# Designing a nanobody against a Chitinophagaceae CYTH domain protein

The target was a CYTH domain-containing protein from Chitinophagaceae, possibly a single domain of the full protein. Its site lay mostly on beta strands and adjoining loops, where many acidic side chains mixed with hydrophobic and aromatic ones. All structures and binding outcomes here were computed, and none came from an experiment.

Target sequence: MMLECVPLKEIIINKIRLPFGIPRELVRAKLGVAYDEQNEEVLLENEDTPIFLRRDLYNQLHSNDSYFFLHYDQNNFLFELEVHHCKKIKLFGIEFNFMDEAELIANELSQHAAITEEKEGYWHFGEIRIHIMNETQMGEEENSKLGYFCCSAGELMQ

Starting nanobody sequence: QVQLQESGGGLVQAGGSLRLSCAVSGISGPIDDFYWYRQAPGKQRELVAIILSGPRAYYADSAKGRFTISRDNTKNTVYLQMDNLKPEDTAVYYCNAKKGNNSYWGQGTQVTVSS

Predicted structure:
């Protein structure tokens, strides 16, 4: 899977344009591949309003070398991409992958957008709603390589 | 065969702290999401905290500011740090782990908070 991200506006998966805010069914039709549907409505203790987790898992794109979620809001509109593995990512004309050092990626991206929160192995670019983590943060022992990439158009939906 | 082992429960005085752990074995790769539930005496099992893949966490109002959910994916383990414990936190705590379309439950660990 080749991914390009245009912050706050759209994602591009294998040259297929997916603007944020398009319907879930249109995303599915444009990609034309198998997905695992996940719709969770969870009610926290003593809460009256549930949390809605609406996402499609893609882990069989052409081969076993991709693992990503597409997230949808309460109206089933696309608002977030969460990538655990893919072949290549492009952002600000910078190309990187899951074999690259996450800190070096973060430093390169910081020339284009501010890091608004940083923890060990975690970098958040809050103004463009992007965050990345290294493999150690994702559960790989002593591995500074990229392990996670997330881009979003909006805040957490309710 | 996937197994979840909860630990860290016990008896604690009000105002004290406990750290619960839930280790997942028998599965390859990281868990997608972890959930902590609790079941107080005479009540239904209720959801206290969620941690998704990445750092996004959600808490019940009863837990906000006192409980912290975290994960260590190198050990496929979820934690619940419980501070400023109250007698009403007395319950059996269960972890739930989700990966793909599969959902796995632990056996539970008892937390008892004395006044």
């Amino acid at each position: 899977m080749m991914l390009e991200c245009v912050p706050l506006k759209e994602i591009i998966i294998n040259k297929i344009r997916l603007p944020f805010g398009i319907p879930r069914e249109l995303v599915r039709a444009k990609l034309g591949v198998a997905y695992d549907e996940q719709n969770e409505e969870v009610l926290l203790e003593n809460e009256d309003t549930p949390i809605f987790l609406r996402r499609d898992l893609y882990n069989q794109l052409h081969s076993n070398d991709s693992y990503f979620f597409l997230h949808y809001d309460q109206n089933n509109f696309l608002f977030e991409l969460e990538v655990h593995h893919c072949k290549k990512i492009k952002l600000f004309g910078i190309e990187f992958n899951f074999m690259d050092e996450a800190e070096l990626i973060a430093n390169e991206l910081s020339q284009h957008a501010a890091i608004t929160e940083e923890k060990e192995g975690y970098w958040h670019f809050g103004e463009i709603r992007i965050h990345i983590m290294n493999e150690t943060q994702m559960g790989e022992e002593e591995n500074s390589k990229l392990g996670y990439f997330c881009c979003s158009a909006g805040e957490l939906m309710q | 065969q996937v197994q979840l082992q909860e630990s860290g429960g016990g008896l604690v005085q009000a105002g004290g702290s406990l750290r619960l752990s839930c280790a997942v074995s028998g599965i390859s790769g990281p868990i997608d999401d972890f959930y902590w539930y609790r079941q107080a005496p005479g009540k239904q099992r209720e959801l206290v905290a969620i941690i998704l893949s990445g750092p996004r966490a959600y808490y019940a109002d009863s837990a906000k500011g006192r409980f912290t959910i975290s994960r260590d994916n190198t050990k496929n383990t979820v934690y619940l740090q419980m501070d400023n414990l109250k007698p009403e936190d007395t319950a059996v705590y269960y972890c739930n782990a989700k990966k793909g379309n599969n959902s796995y439950w632990g056996q539970g660990t008892q937390v008892t908070v004395s006044s």

Residues are numbered sequentially along each chain, not by an antibody scheme. Every edit was made in the nanobody, and each variant was built on and compared with the current lead, initially the starting design.

## The salt bridges of CDR2 and CDR3

The Arg56→His + Lys98→Asn variant looked like a far worse predicted binder than the current lead. Arg56 in CDR2 had formed a salt bridge with the target's Glu80, and Lys98 in CDR3 another with its Glu40. His56 only grazed the target's Glu80 and His131, and Asn98 held no lasting contact. Removing positive charges from an acidic site plausibly explained the drop.

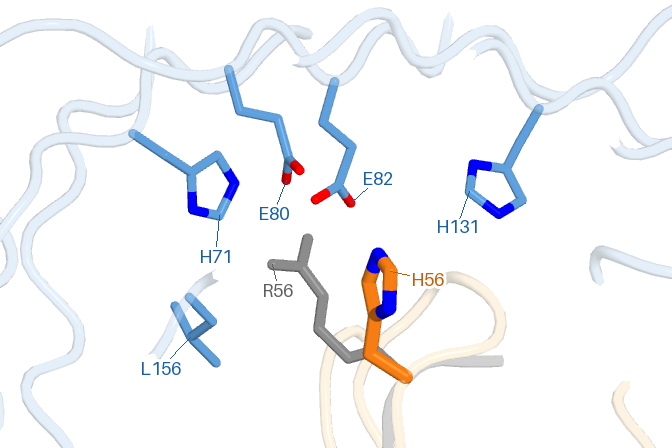
Arg56→His near the target's Glu80, Glu82 and His131, with the old side chain gray, the new one orange and target residues blue. These views use one predicted model apiece and draw its polar contacts as dashes; the text follows the consensus of the predictions, so the two can differ.

With Arg56→Ile + Asn101→Ala, predicted binding was comparable. Ile56 lost the bridge to the target's Glu80, Ala101 in CDR3 remained marginal beside its Asp36, and the binder's Ser53 gained a hydrogen bond to its Arg55. The Arg56 bridge thus seemed dispensable, which cast suspicion on the loss of Lys98 in the previous variant without proving it.

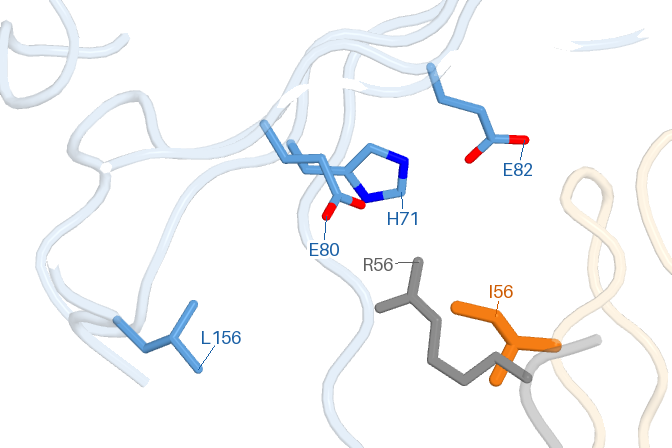
Arg56→Ile near the target's His71, Glu80, Glu82 and Leu156.

## The hydrophobic contacts of CDR2 and the flanking loops

For predicted binding, Gly54→Ala + Tyr58→Met was neutral. In CDR2, Ala54 rested against the target's Met133, which glycine had only brushed, but the binder's Pro55 lost its own contact there. Met58 kept the tyrosine's packing against the target's Ile51 and also reached its Leu156 and Gln158. A flexible hydrophobic chain apparently could stand in for the ring.

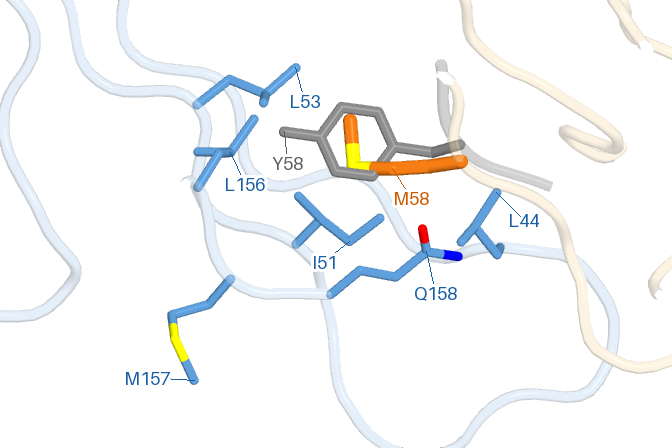
Tyr58→Met among the target's Ile51, Leu156 and Gln158.

The Leu52→Trp + Gly100→Ala + Asn101→Asp variant was predicted to bind far worse. Trp52 in CDR2 kept contact with the target's Leu53 and added its Phe52, while Ala100 preserved a backbone hydrogen bond to its Gln38. However, Asp101 placed a negative charge near the target's Asp36. The binder also lost the hydrogen bond from Asp32 to the target's Tyr67 and the salt bridge from Arg38 to its Glu45. Repulsion, a shift caused by the bulky tryptophan, or both could have been responsible.

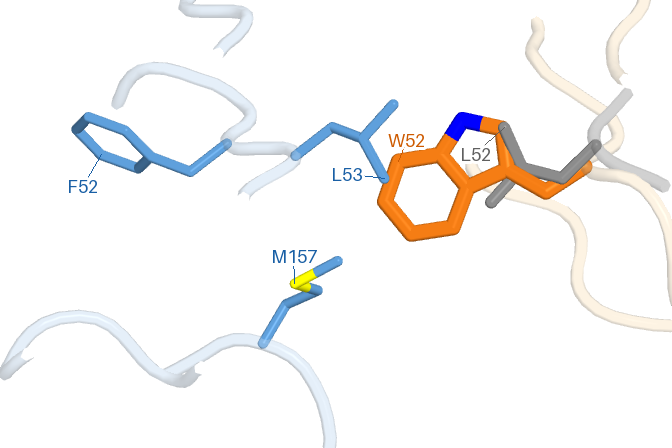
Leu52→Trp beside the target's Phe52, Leu53 and Met157.

With Asp32→Trp + Gly54→Asn + Tyr58→Gly, binding was expected to be far poorer. Asp32 in CDR1 had touched the target's Tyr67 and Phe69, Gly54 had lain near its Met133 and Tyr148, and Tyr58 had covered its Ile51. The variant had no reliable modelled pose, so crowding at the first two positions and lost packing at the third were only possible explanations.

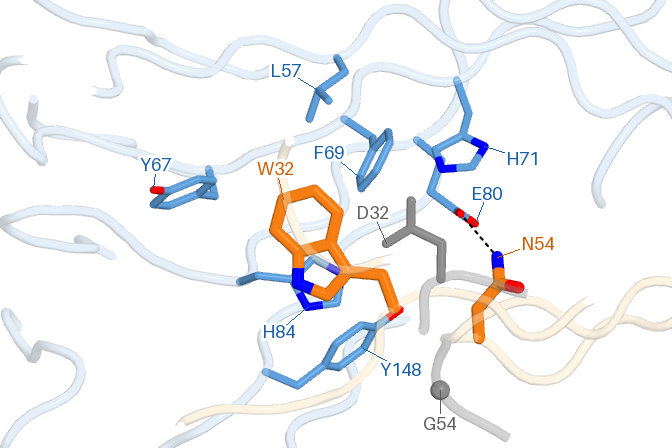
Asp32→Trp and Gly54→Asn, with the target's Tyr67, Phe69 and Tyr148 among the residues drawn.

Phe34→Trp + Ala57→Thr + Gly100→Asn was beneficial for predicted binding, and the variant became the current lead. Neither position 34 in CDR1 nor 57 in CDR2 held a steady target contact before or after. Asn100 traded the backbone bond to the target's Gln38 for glancing contacts in that area. Elsewhere, the binder's Ser53 gained a hydrogen bond to the target's Arg55, and framework Asn73 bonded to its Gly139 and Glu140. The benefit may have been indirect, through better seating of the nanobody, and no single edit could be credited.

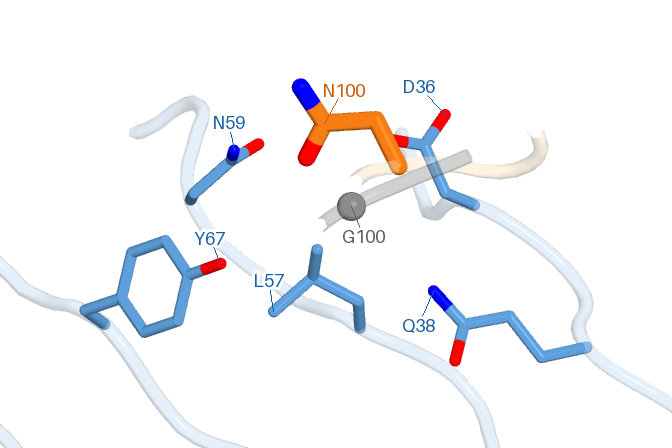
Gly100→Asn near the target's Asp36, Gln38, Leu57, Asn59 and Tyr67.

## The CDR2 turn and its neighbours

The Ile50→Glu + Ser53→Arg + Asn100→Ala variant looked like a far weaker binder in the prediction. In CDR2, Ile50 had packed against the target's Leu44, while Ser53 had hydrogen-bonded to its Arg55 and Glu82 and touched its Phe69. Asn100 had been peripheral. No dependable pose emerged. A charge against leucine, or a long cation beside the target's arginine, might have disrupted the fit.

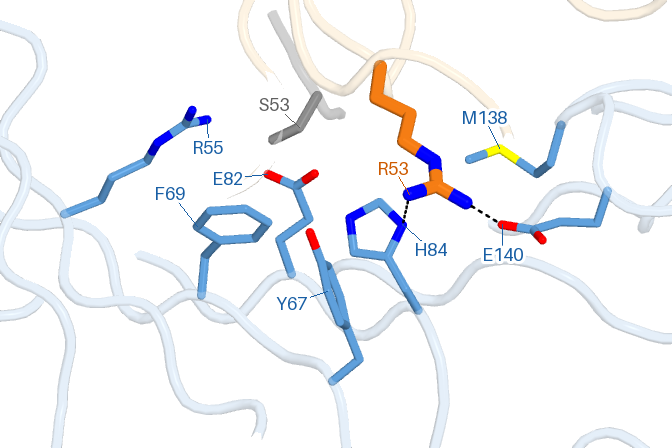
Ser53→Arg near the target's Arg55, Phe69 and Glu82.

With Ile50→Lys + Gly54→Leu, predicted binding was far poorer. Again the complex could not be modelled with confidence. Lysine put the opposite charge where Ile50 had met the target's Leu44, and leucine added bulk where the Gly54 backbone had bonded to its Glu82. Either could have been costly.

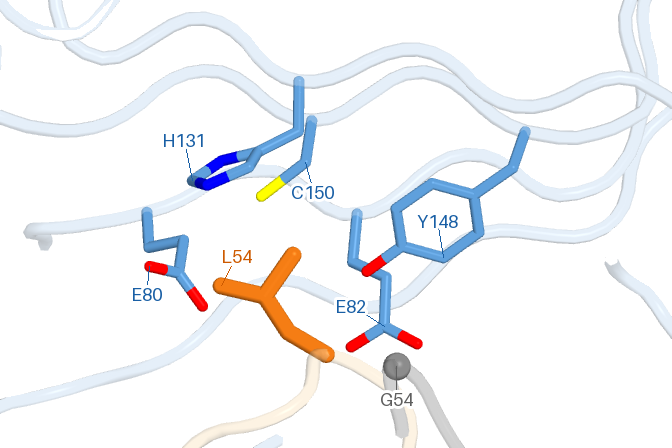
Gly54→Leu near the target's Glu80, Glu82, His131 and Tyr148.

For modelled binding, Pro55→Gly + Asn101→Gln was detrimental. Glycine gave up the proline's packing against the target's Met133 and Met138, and Gln101 lost the asparagine's hydrogen bond to the backbone of its Glu37. The recently gained bonds from the binder's Ser53 and Asn73 also disappeared. A more flexible turn with less hydrophobic surface may have loosened the whole arrangement.

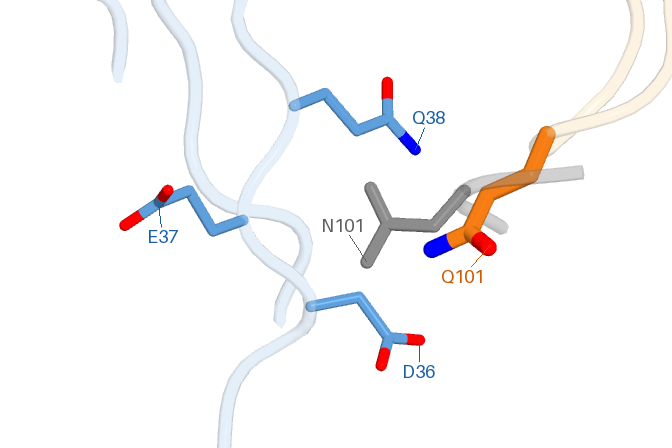
Asn101→Gln beside the target's Asp36, Glu37 and Gln38.

## CDR1 and CDR2 against the strands

The Asp33→Glu + Tyr35→Leu variant was computed to bind far worse. In CDR1, Glu33 kept the aspartate's salt bridge with the target's Arg55, but the longer chain also brought its charge close to the target's Glu40. Leu35 lost the tyrosine's light contacts with the target's Glu40, Val42 and Leu53, and several CDR2 packing contacts vanished. Keeping the charge apparently did not guarantee the right geometry, although the tyrosine's removal could also have mattered.

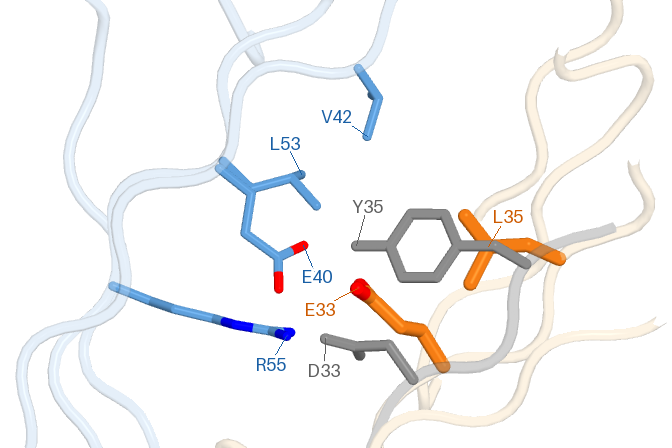
Asp33→Glu and Tyr35→Leu near the target's Glu40, Val42, Leu53 and Arg55.

With Ser53→Gly + Asn101→Thr, binding was expected to be poorer. Gly53 had no hydroxyl to bond with the target's Arg55 and Glu82, and Thr101 lost the bond to its Glu37. The binder's Gly54 also let go of the target's Glu82, while Pro55 shifted from the target's Met138 toward its Tyr122 and His131. This suggested that the serine helped hold the turn in place.

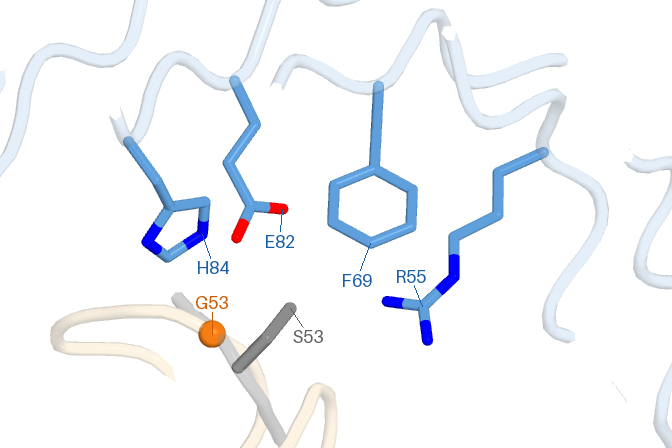
Ser53→Gly near the target's Arg55, Phe69, Glu82 and His84.

Pro55→Gln + Tyr58→Ala was strongly detrimental to predicted binding. Gln55 exchanged packing against the target's methionines for a hydrogen bond to its Gln137, and Ala58 no longer reached its Ile51. The binder's Ile50 and Ser53 lost contacts too. The new polar bond, and added contacts around the target's Met138, seemingly could not repay the lost hydrophobic packing.

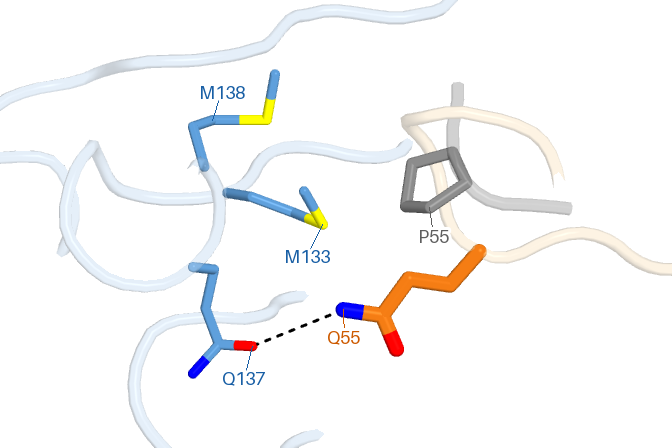
Pro55→Gln near the target's Met133, Gln137 and Met138.

## The CDR3 edge and the body of CDR2

The Lys99→Ala + Asn100→Glu variant looked like a better predicted binder and became the current lead. In CDR3, Lys99 had only skimmed the target's Tyr67, Ala99 made no steady contact, and Glu100 lay loosely beside its Asp36 and Asn59. The binder's Pro30 and Tyr35 now packed against the target's Tyr67 and Val42, respectively, while Lys98 lost some packing against its Glu40. CDR1 may have settled closer, but the edited residues' own contacts did not explain the gain.

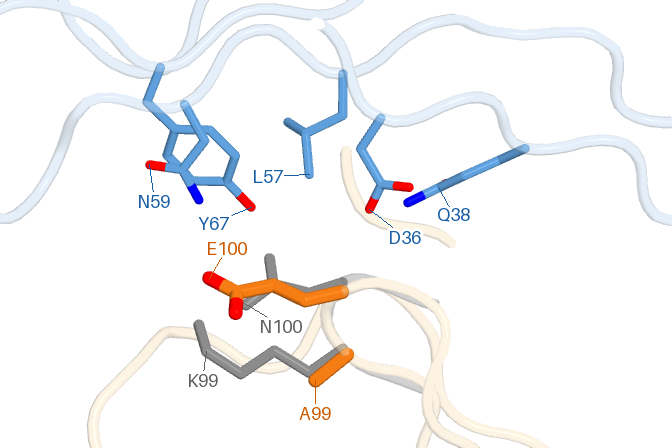
Lys99→Ala and Asn100→Glu near the target's Asp36, Asn59 and Tyr67.

With Ile50→Trp + Gly54→Tyr, predicted binding was far poorer. Large rings replaced the isoleucine against the target's Leu44 and the glycine bonded to its Glu82, and no trustworthy pose resulted. Overcrowding was plausible, since alanine had been tolerated at position 54 whereas every larger residue there had come with a failure to dock convincingly.

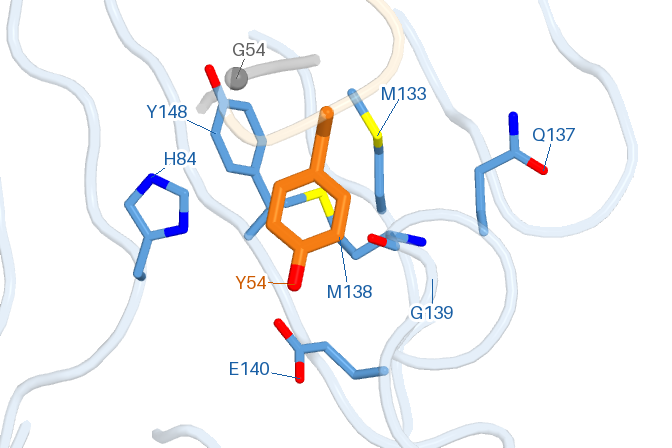
Gly54→Tyr, laid onto the earlier design's pose, near the target's His84, Met133, Met138 and Tyr148.

For computed binding, Tyr35→Phe + Ser53→Asp was strongly detrimental. Tyr35 had packed against the target's Val42, and Ser53 had touched its Phe69 and bonded to its Glu82. The variant's pose was uncertain. Aspartate would have put a negative charge beside that glutamate, though the missing tyrosine hydroxyl could not be ruled out.

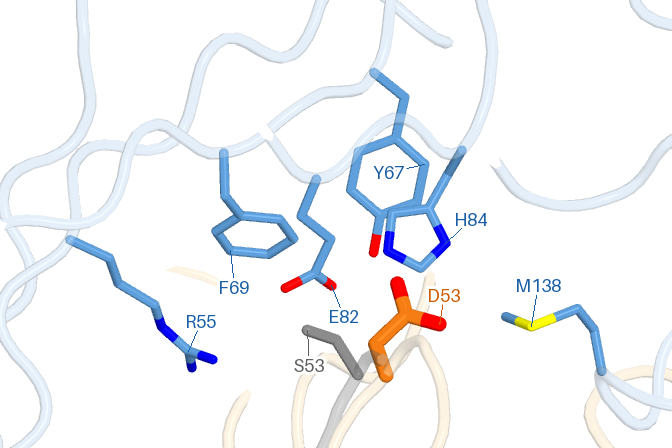
Ser53→Asp, laid onto the earlier design's pose, near the target's Arg55, Phe69 and Glu82.

The Pro55→Trp + Glu100→Asn variant was predicted to bind better and became the current lead. Trp55 kept contact with the target's Met133 and exchanged its Met138 for His131 and Tyr148, while framework Arg71 gained a hydrogen bond to the backbone of that Met138. Asn100, restored in place of the loosely contacting glutamate, made no steady contact. A broad ring on this hydrophobic and aromatic patch was the likelier source of the gain, although it was never tested alone.

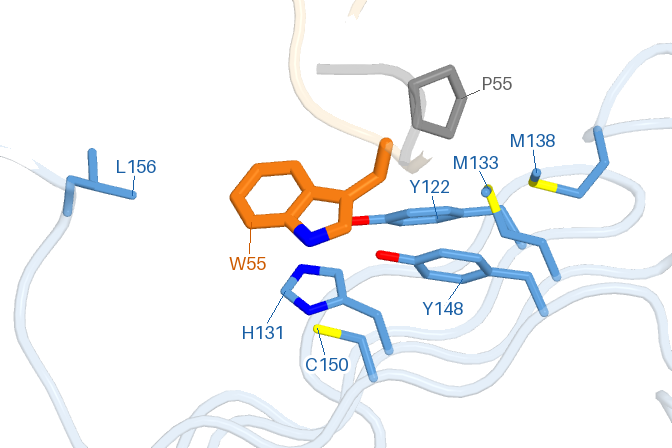
Pro55→Trp against the target's His131, Met133 and Tyr148.

With Ser53→Glu + Arg56→Glu + Asn101→Ile, binding was expected to be poorer. The nanobody adopted a different pose. Glu53 and Glu56 formed salt bridges with the target's Arg17 and Lys30, and Ile101 met its Leu8. The former bonds to the target's Arg55, Glu80 and Glu82 were gone, perhaps because the acidic site repelled the added glutamates.

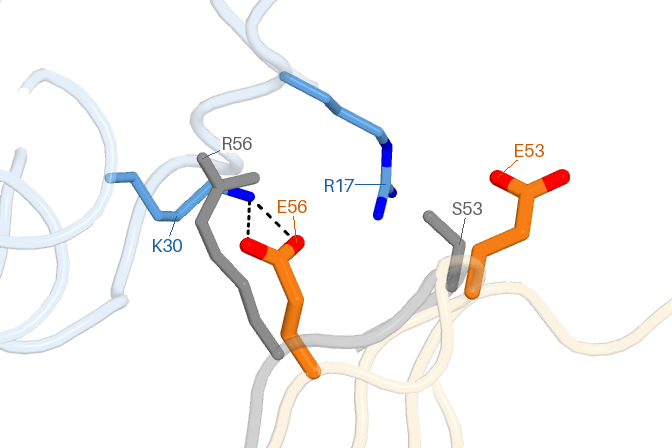
Ser53→Glu and Arg56→Glu near the target's Arg17 and Lys30, with the old binder laid onto the new pose.

For predicted binding, Asp33→Gly + Asn101→Gly was strongly detrimental. Gly33 lost the salt bridge with the target's Arg55, and contacts from the binder's Leu47, Ser53 and Asn73 also fell away. Asn101 had only brushed the target, and alanine there had been tolerated, so the lost bridge was the more probable cause.

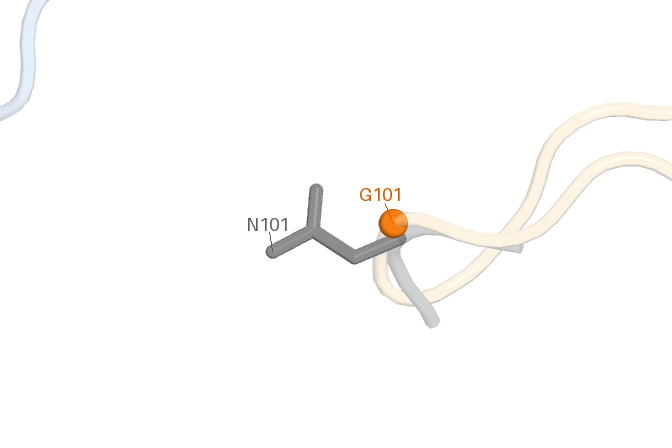
Asn101→Gly, with the old binder laid onto the new pose and no target residue close enough to draw.

## The whole interface

The best design overall carried Phe34→Trp + Pro55→Trp + Ala57→Thr + Lys99→Ala + Gly100→Asn. It was predicted to bind far better than the starting nanobody, with a confidently modelled interface.

Final nanobody sequence: QVQLQESGGGLVQAGGSLRLSCAVSGISGPIDDWYWYRQAPGKQRELVAIILSGWRTYYADSAKGRFTISRDNTKNTVYLQMDNLKPEDTAVYYCNAKANNNSYWGQGTQVTVSS

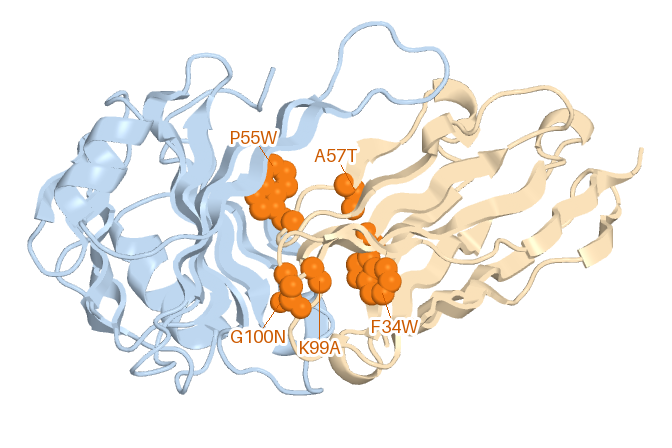
The final complex, with the target pale blue, the binder pale orange and side chains that differ from the start shown as orange spheres.

The predictions favored precisely placed charges: a short acid at binder position 33 against the target's Arg55, and probably Lys98 against its Glu40. Arg56 was replaceable by isoleucine. In CDR2 they favored a small hydroxyl at 53 between the target's Arg55 and Glu82, glycine or alanine at 54, and a large aromatic at 55 over its His131, Met133 and Tyr148.

Hydrophobic support came from the binder's Tyr35, Ile50, Leu52 and Tyr58, facing the target's Val42, Leu44, Leu53 and Ile51, respectively, with methionine an acceptable alternative at 58. The unedited framework also contributed, through Arg38, Leu47 and Ser62 around the target's Glu45, and Arg71, Asn73 and Thr74 along its Met138 to Glu141.

Because edits came in groups, these preferences remained inferences. The predictions argued against charge or great bulk at binder position 50, charge at 53, anything larger than alanine at 54, and stripping the packing surface from 55 or 58. They also disfavored new acids that pressed close to the target's own, although glutamate was accepted at the peripheral position 100.